# Minibinder variants against a pyrroline-5-carboxylate reductase domain

The target is a pyrroline-5-carboxylate reductase catalytic N-terminal domain-containing protein from Pentapetalae.

Target sequence: MAESIARGVVKSGLLPASQIRTAHLGYARRTAFESFGVKVLDHNSQVVEDSDVVILSVKPQVVKGVVLQLRSLLSEKQLLVSVVAGVQLKDLQEWAGHSRFIRVMPNTPAAVGNAASVISLGAAATEDDGQLISKLFGAIGKVWTANEKLFDAITGLSHILYRDEKMGLIGLF

Starting binder: SEKRDRISTIAWDALFDLLARMKAKGFSEDKMVRLVREFIRRADELLRRDEVTPESMRSVVLDIIDNN

Here is the predicted structure of the unmutated complex.
């Protein structure tokens, strides 16, 4: 997930790879990110300290622990973006404390180079935050903004389109 | 597959068309959630019959809008 987002953003020309950070990777994933110029750090805390926008692209089973570990480093200056399926803004915000959050569903399929993304803004996210994230994910496809209840309903289309592939939203981790 | 990608593109384009029309009509968030779920039910019926086309999906969108 995170690699494909980073590659798409770099390929589109929106950000150079040198402005992207990642961490907490096994050797194979480190090599993959480094192969197109992304800086790989040793710890997630370094990514948070070094970034204005942090994308959480971890398995749902570990997201609570990751967010709790980072809680003391978060301030109003970071925008947190979750691509974690099935984890609600309420829970993310509770675990993080006072952080700005946006949920994104970036794994809607599209023909070559055309992904469809749905985004949902948390209560502390600003209109400017939404515009920034729409621009980032708009570089790799079409973007729709929805409240979280509508967001969850919209993701139901992905389930029926890909049910035969056993991919479902849960299977993409 | 290339066929699956075309079907996916058609269905997503139609859903975004529905969302835009509902927003333009000022539908409440609860109403929009219900109508998205209805759209998905009808899209699933068309999918199972291999009848997803730009025309069939547009017909679903317009029926939903015109009857709500």
């Amino acid at each position: 997930m995170a690699e494909s987002i980073a590659r798409g953003v770099v390929k589109s020309g929106l950000l150079p790879a040198s402005q992207i950070r990642t961490a907490h990777l096994g050797y194979a994933r480190r090599t993959a990110f480094e192969s197109f110029g992304v800086k790989v750090l040793d710890h997630n805390s370094q990514v948070v300290e070094d970034s204005d926008v942090v994308i959480l692209s971890v398995k749902p089973q570990v997201v609570k622990g990751v967010v709790l570990q980072l809680r003391s480093l978060l301030s109003e200056k970071q925008l947190l973006v979750s691509v974690v399926a099935g984890v609600q803004l309420k829970d993310l915000q509770e675990w993080a404390g006072h952080s700005r959050f946006i949920r994104v569903m970036p794994n809607t399929p599209a023909a070559v180079g055309n992904a469809a993304s749905v985004i949902s803004l948390g209560a502390a996210a600003t209109e400017d935050d939404g515009q920034l994230i729409s621009k980032l994910f708009g570089a790799i496809g079409k973007v729709w903004t929805a409240n979280e209840k509508l967001f969850d309903a919209i993701t139901g289309l992905s389930h029926i389109l890909y049910r035969d592939e056993k991919m479902g939203l849960i299977g993409l981790f | 597959s290339e066929k699956r990608d075309r079907i996916s593109t058609i269905a997503w384009d139609a859903l975004f068309d529905l969302l835009a029309r509902m927003k333009a009509k000022g539908f409440s968030e609860d109403k929009m959630v219900r109508l998205v779920r209805e759209f998905i039910r009808r899209a699933d019926e068309l999918l199972r019959r291999d009848e997803v086309t730009p025309e069939s999906m547009r017909s679903v969108v317009l029926d939903i809008i015109d009857n709500n």

All structures and changes in binding described here are computed, not measured.

## 1. R4A

R4, in the binder's first helix, hydrogen-bonds to the backbone of target L161. For this binder, R4A is predicted to be roughly binding-neutral. Alanine makes no lasting target contact, which suggests that the hydrogen bond contributes little. The starting sequence remains the working design.

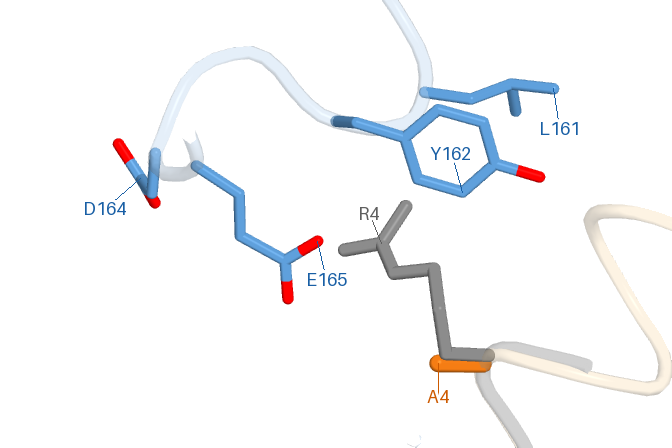
R4A is shown near target L161, Y162, D164 and E165, with the old side chain gray, the new one orange and target residues blue. In every panel, a dashed line is a polar contact in that particular model; the text follows the consensus of the predictions, so the two can differ.

## 2. T9S + A11F + V33A + L47I

In helix 1, T9 has no steady partner and A11 rests against target L157 and L161. In helix 2, V33 contacts target K149 and L150, and L47 contacts I160.

Predicted binding after these substitutions is worse than that of the working design. S9 grazes target A111, F11 keeps only L157, A33 retains its partners, and I47 loses contact. Poorer packing around target I160 and L161 may be responsible, but no substitution is isolated. None is kept.

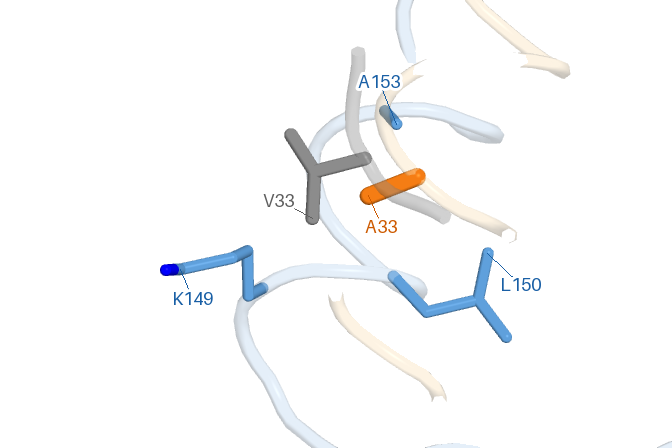
V33A is shown beside target K149, L150 and A153.

## 3. S56T

S56 lies in helix 3 and makes no regular contact with the target. Following S56T, the modelled complex is about equally stable. Threonine also stays clear of the target, so its extra methyl group probably has nothing to engage. The working design keeps serine.

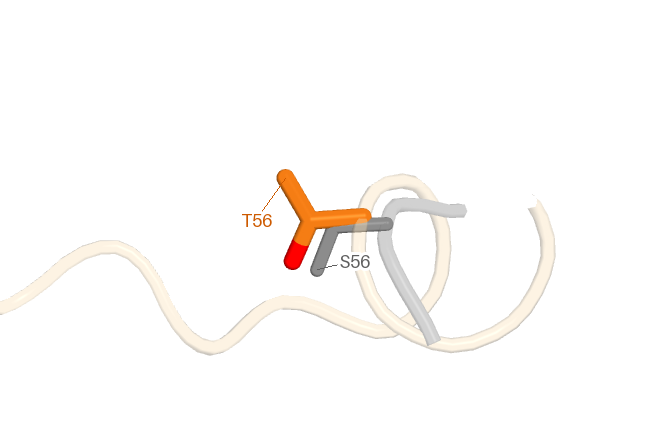
S56T is shown with no target residue near enough to draw.

## 4. L15K + A20S + R37M + A43E

In helix 1, L15 sits against target L157 and A20 brushes W144. In helix 2, R37 and A43 lightly touch target A153 and I160, respectively.

This variant is expected to bind the target worse. K15 hydrogen-bonds to the backbone of target I154, S20 meets W144, M37 meets A153, and E43 hydrogen-bonds to H159. However, binder A11 and W12 both lose target L157. Placing a charge among hydrophobic side chains at position 15 could outweigh the new bonds, though the substitutions cannot be separated. The variant is dropped.

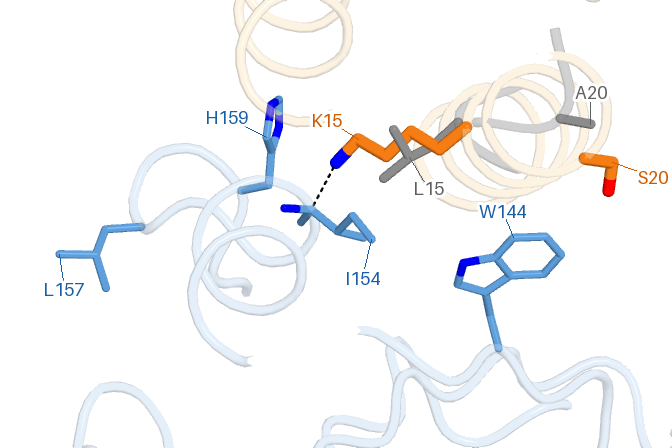
L15K and A20S are shown with target W144, I154, L157 and H159.

## 5. I40T

I40, in helix 2, lies across target G156, L157 and I160. For this binder, I40T is predicted to help binding. Threonine keeps only I160, while binder L15 gains target I154 and binder F39 gains L157, which A11 releases. The smaller, still beta-branched side chain may let its neighbours settle closer to the target. I40T enters the working design.

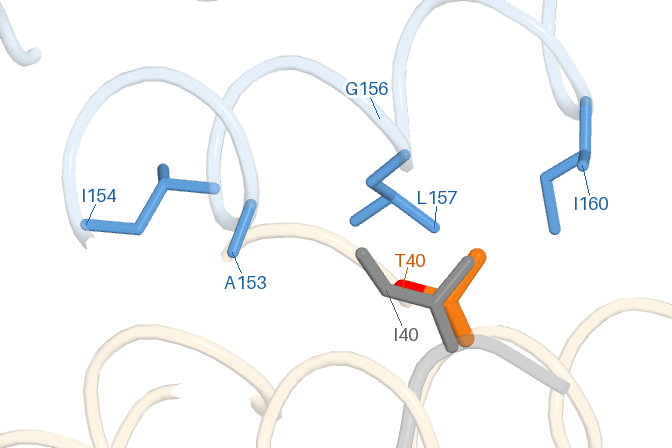
I40T is shown with target A153, I154, G156, L157 and I160.

## 6. V33A + V36I

These valines share a face of helix 2, with V33 against target K149 and L150, and V36 against A153 and I154.

Computed binding after V33A + V36I is worse than that of the working design. Both new residues keep the same partners, but binder W12 loses target M105. Redistributing bulk along this helix may shift how helix 1 sits, although either substitution could be the cause. Both valines stay.

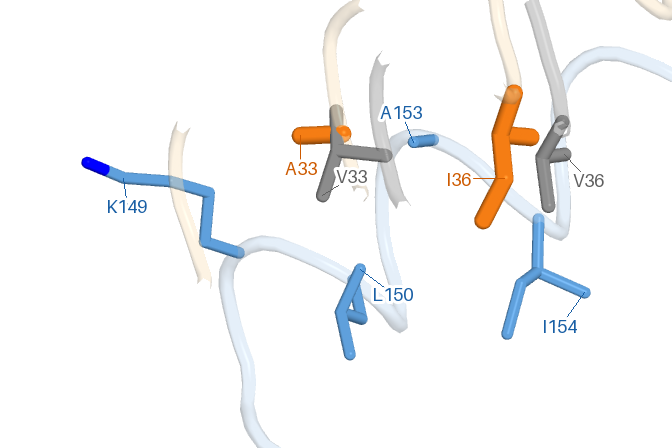
V36I and V33A are shown against target K149, L150, A153 and I154.

## 7. F16V

F16, in helix 1, covers the target's strand residues A116, V118 and W144. Following F16V, the modelled complex is less stable. Valine reaches only W144. Binder W12 trades target M105 for N107, and R4 loses its backbone hydrogen bond. Valine is probably too short to cover the hydrophobic surface spanned by the aromatic ring, and F16 is retained.

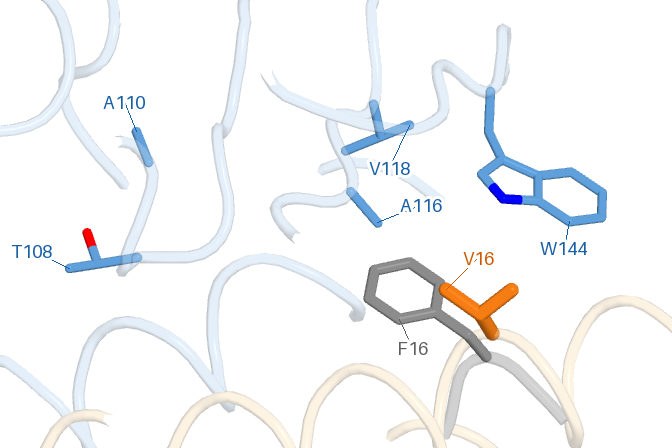
F16V is shown with target T108, A110, A116, V118 and W144.

## 8. D13Q + D30E + V36L + D44S

D13, in helix 1, hydrogen-bonds to the backbone of target A111. In helix 2, D30 forms a salt bridge with target K149, V36 contacts A153 and I154, and D44 touches I160 while pairing with R163.

The variant is expected to bind worse, and the binder shifts on the target. Q13 and E30 have no steady partners, L36 exchanges target A153 for L150, and S44 only skims G156 and L157. Binder D5 now pairs with target R163. Lost polar anchors or the larger residue at position 36 could explain the shift. The working design is unchanged.

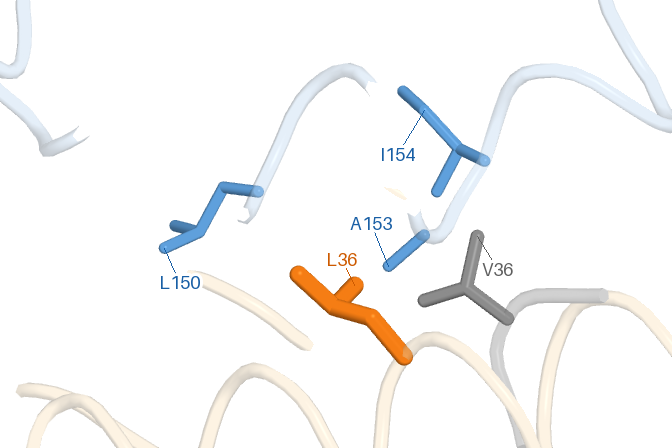
V36L is shown beside target L150, A153 and I154.

## 9. A11G + D13R + L15N + V33A

In helix 1, A11 touches target L161, D13 bonds to the A111 backbone, and L15 contacts I154 and L157. V33, in helix 2, meets target K149 and L150.

Together, these substitutions are predicted to hinder binding severely. No reliable bound arrangement emerges, so new contacts cannot be assigned. Glycine tends to destabilize helices, arginine reverses a charge, and asparagine and alanine offer less hydrophobic surface. Any of these may contribute, and none is carried forward.

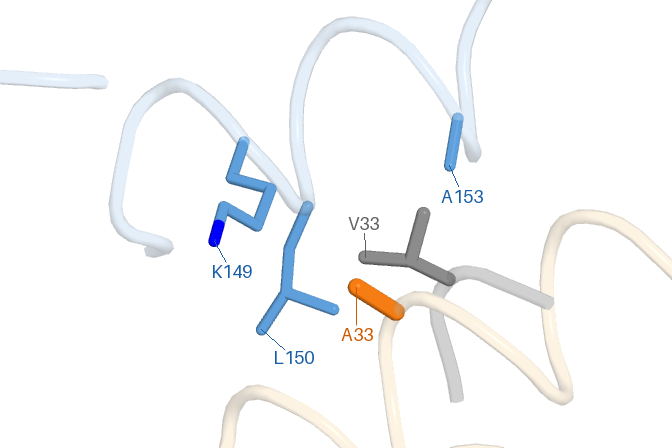
V33A is shown near target K149, L150 and A153.

## 10. R4N

Binder R4 still hydrogen-bonds to the backbone of target L161. Predicted binding after R4N is on par with that of the working design. Asparagine finds no steady partner, and binder E29 no longer packs against target N147. As with alanine, the bond from position 4 appears dispensable. The working design keeps arginine.

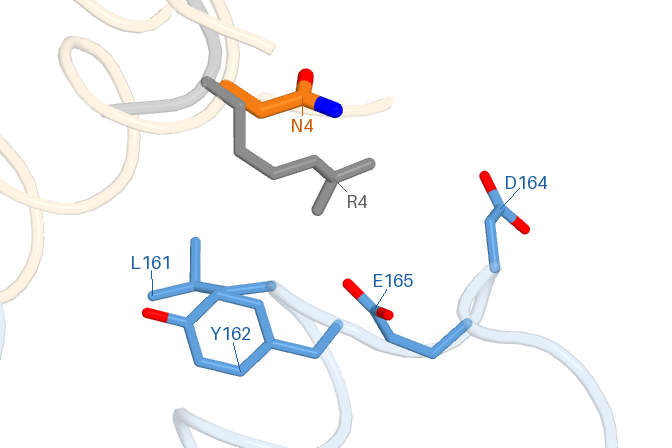
R4N is shown near target L161, Y162, D164 and E165.

## 11. L15A + V33D + R37Y + L47M

L15, in helix 1, contacts target I154 and L157. Along helix 2, V33 meets target K149 and L150, R37 grazes A153, and L47 rests on I160.

Following these substitutions, the complex is predicted to be far less stable, and the binder's placement is too uncertain to describe. Shortening L15 and putting a carboxylate beside target L150 plausibly undermine hydrophobic packing, but neither is tested alone. The variant is discarded.

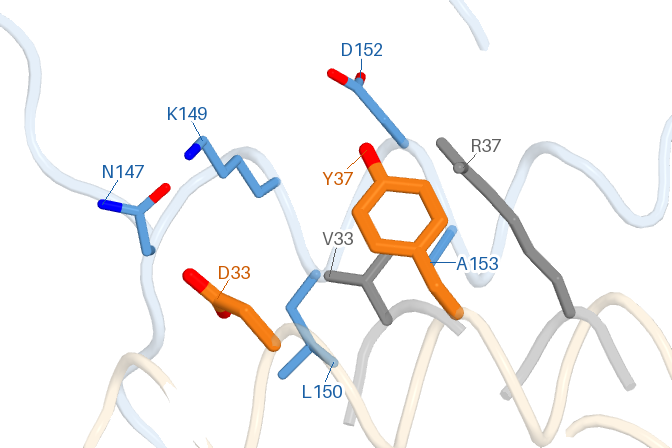
V33D and R37Y are shown with target N147, K149, L150, D152 and A153.

## 12. M32Q + D44N

In helix 2, M32 leans on target L150, while D44 contacts I160 and forms a salt bridge with R163.

The M32Q + D44N variant is expected to bind better. Q32 only brushes L150, and N44 keeps I160 without the salt bridge. Binder W12 gains target N107 and A116, and binder D5 gains P109, while helix 1 loses contacts with L161 and Y162. The local losses do not explain the improvement, which may come from helix 1 resettling. Both substitutions join the working design.

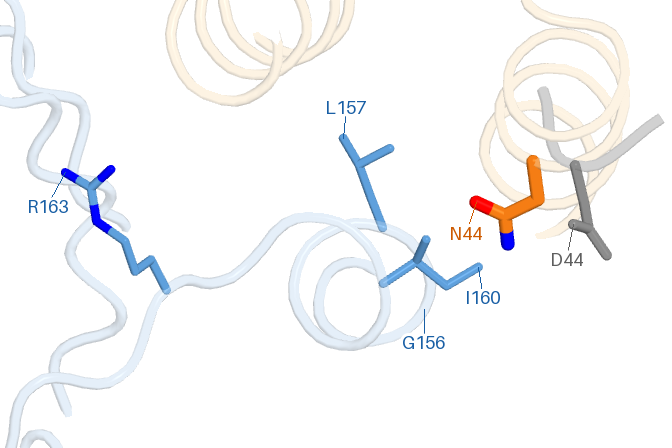
D44N is shown with target G156, L157, I160 and R163.

## 13. V36I

V36, in helix 2, now fits against target L150, A153 and I154. For this binder, V36I is predicted to hinder binding. Isoleucine keeps A153 and I154, but both it and binder V33 lose L150. Binder W12 also loses target M105 and V118, echoing variant 6. The site seems too snug for an added carbon, so valine stays.

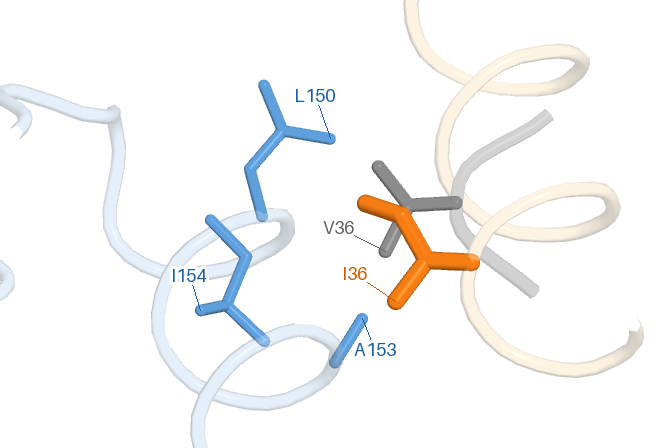
V36I is shown against target L150, A153 and I154.

## 14. T9V + A11T + K23R + L47I

In helix 1, T9 lightly touches target P109, A11 contacts L157, and K23 lies on W144. L47, in helix 2, meets target I160.

Computed binding after these substitutions is better than that of the working design. V9 packs against P109, T11 spans L157 and L161, R23 stays on W144, and I47 moves to L161. Binder W12 also gains target Y162. Closer packing against the target's loops and the L161 region is a plausible reason, though no single substitution can be credited, and L47I also appeared in variant 2. All are adopted.

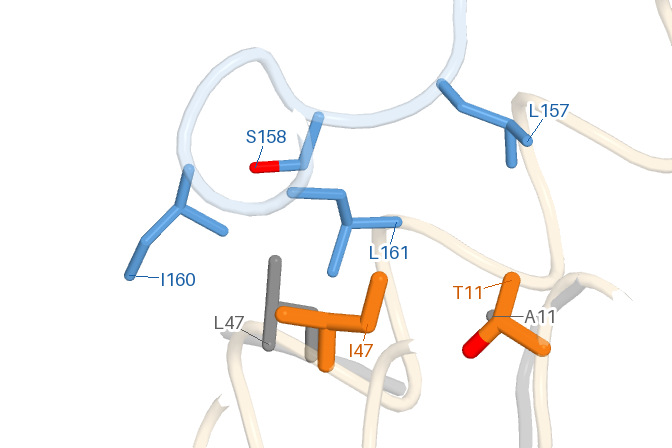
L47I and A11T are shown with target L157, S158, I160 and L161.

## 15. L19R + V36T + T40I + N44G

L19, in helix 1, contacts target W144. In helix 2, V36 meets target L150, A153 and I154, T40 meets G156 and L157, and N44 hydrogen-bonds to the backbone of G156 and S158.

Following these substitutions, the modelled complex is far less stable. R19 still reaches W144, but T36 keeps only L150, I40 contacts I154 and L157, and G44 just grazes I160. Binder W12 loses target M105 and V118. Added polarity at hydrophobic positions, lost hydrogen bonds and the reversal of I40T may all contribute. None is kept.

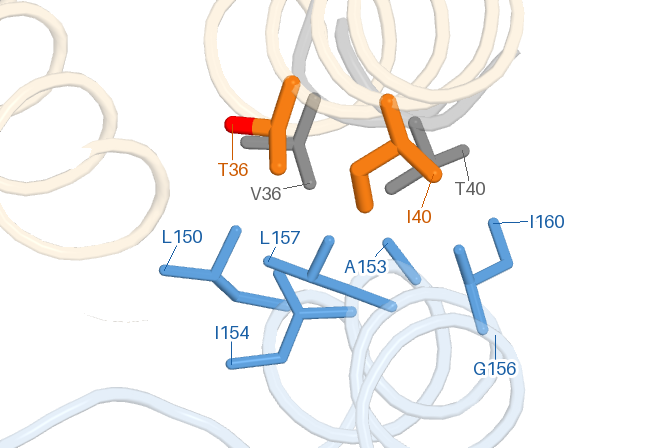
T40I and V36T are shown with target L150, A153, I154, G156, L157 and I160.

## The final design

Variant 14 is the best overall, carrying T9V + A11T + K23R + M32Q + I40T + D44N + L47I. It is predicted to bind far better than the starting design, with a confidently modelled interface.

Final binder: SEKRDRISVITWDALFDLLARMRAKGFSEDKQVRLVREFTRRANELIRRDEVTPESMRSVVLDIIDNN

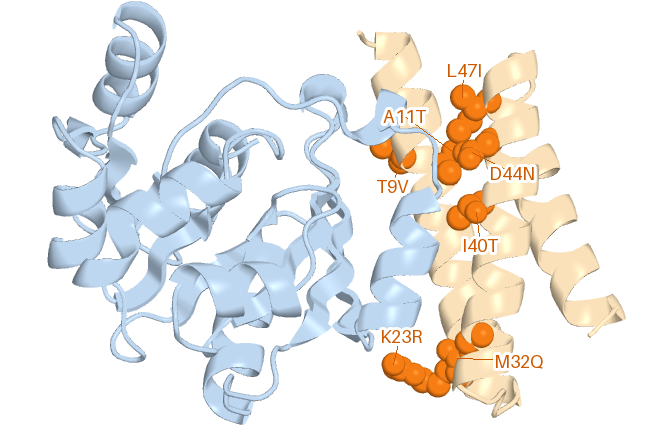
The final complex shows the target in pale blue and the binder in pale orange, with substituted side chains as orange spheres.

## What the target wants

The predictions favor large aromatic side chains on helix 1. Binder F16 covers target A116, V118 and W144, and valine is a poorer replacement. W12, never substituted, reaches target M105, N107, A116, V118 and Y162. Binder L15 and L19 add hydrophobic contact with target I154 and W144, while D13 pairs with target K142.

On helix 2, the models favor compact residues: valine at 36 against target L150, A153 and I154, and threonine rather than isoleucine at 40, beside G156 and L157. Valine at 33, asparagine at 44 for backbone hydrogen bonds, and isoleucine at 47 against target L161 also suit the surface, although their evidence comes from combined substitutions. Binder positions 4 and 56 tolerate the replacements tried.

The clearest changes to avoid are shrinking F16 and enlarging V36. Combinations that shorten L15 or V33, or make L15, L19, V33 or V36 polar, are also predicted to bind worse, even when they add hydrogen bonds.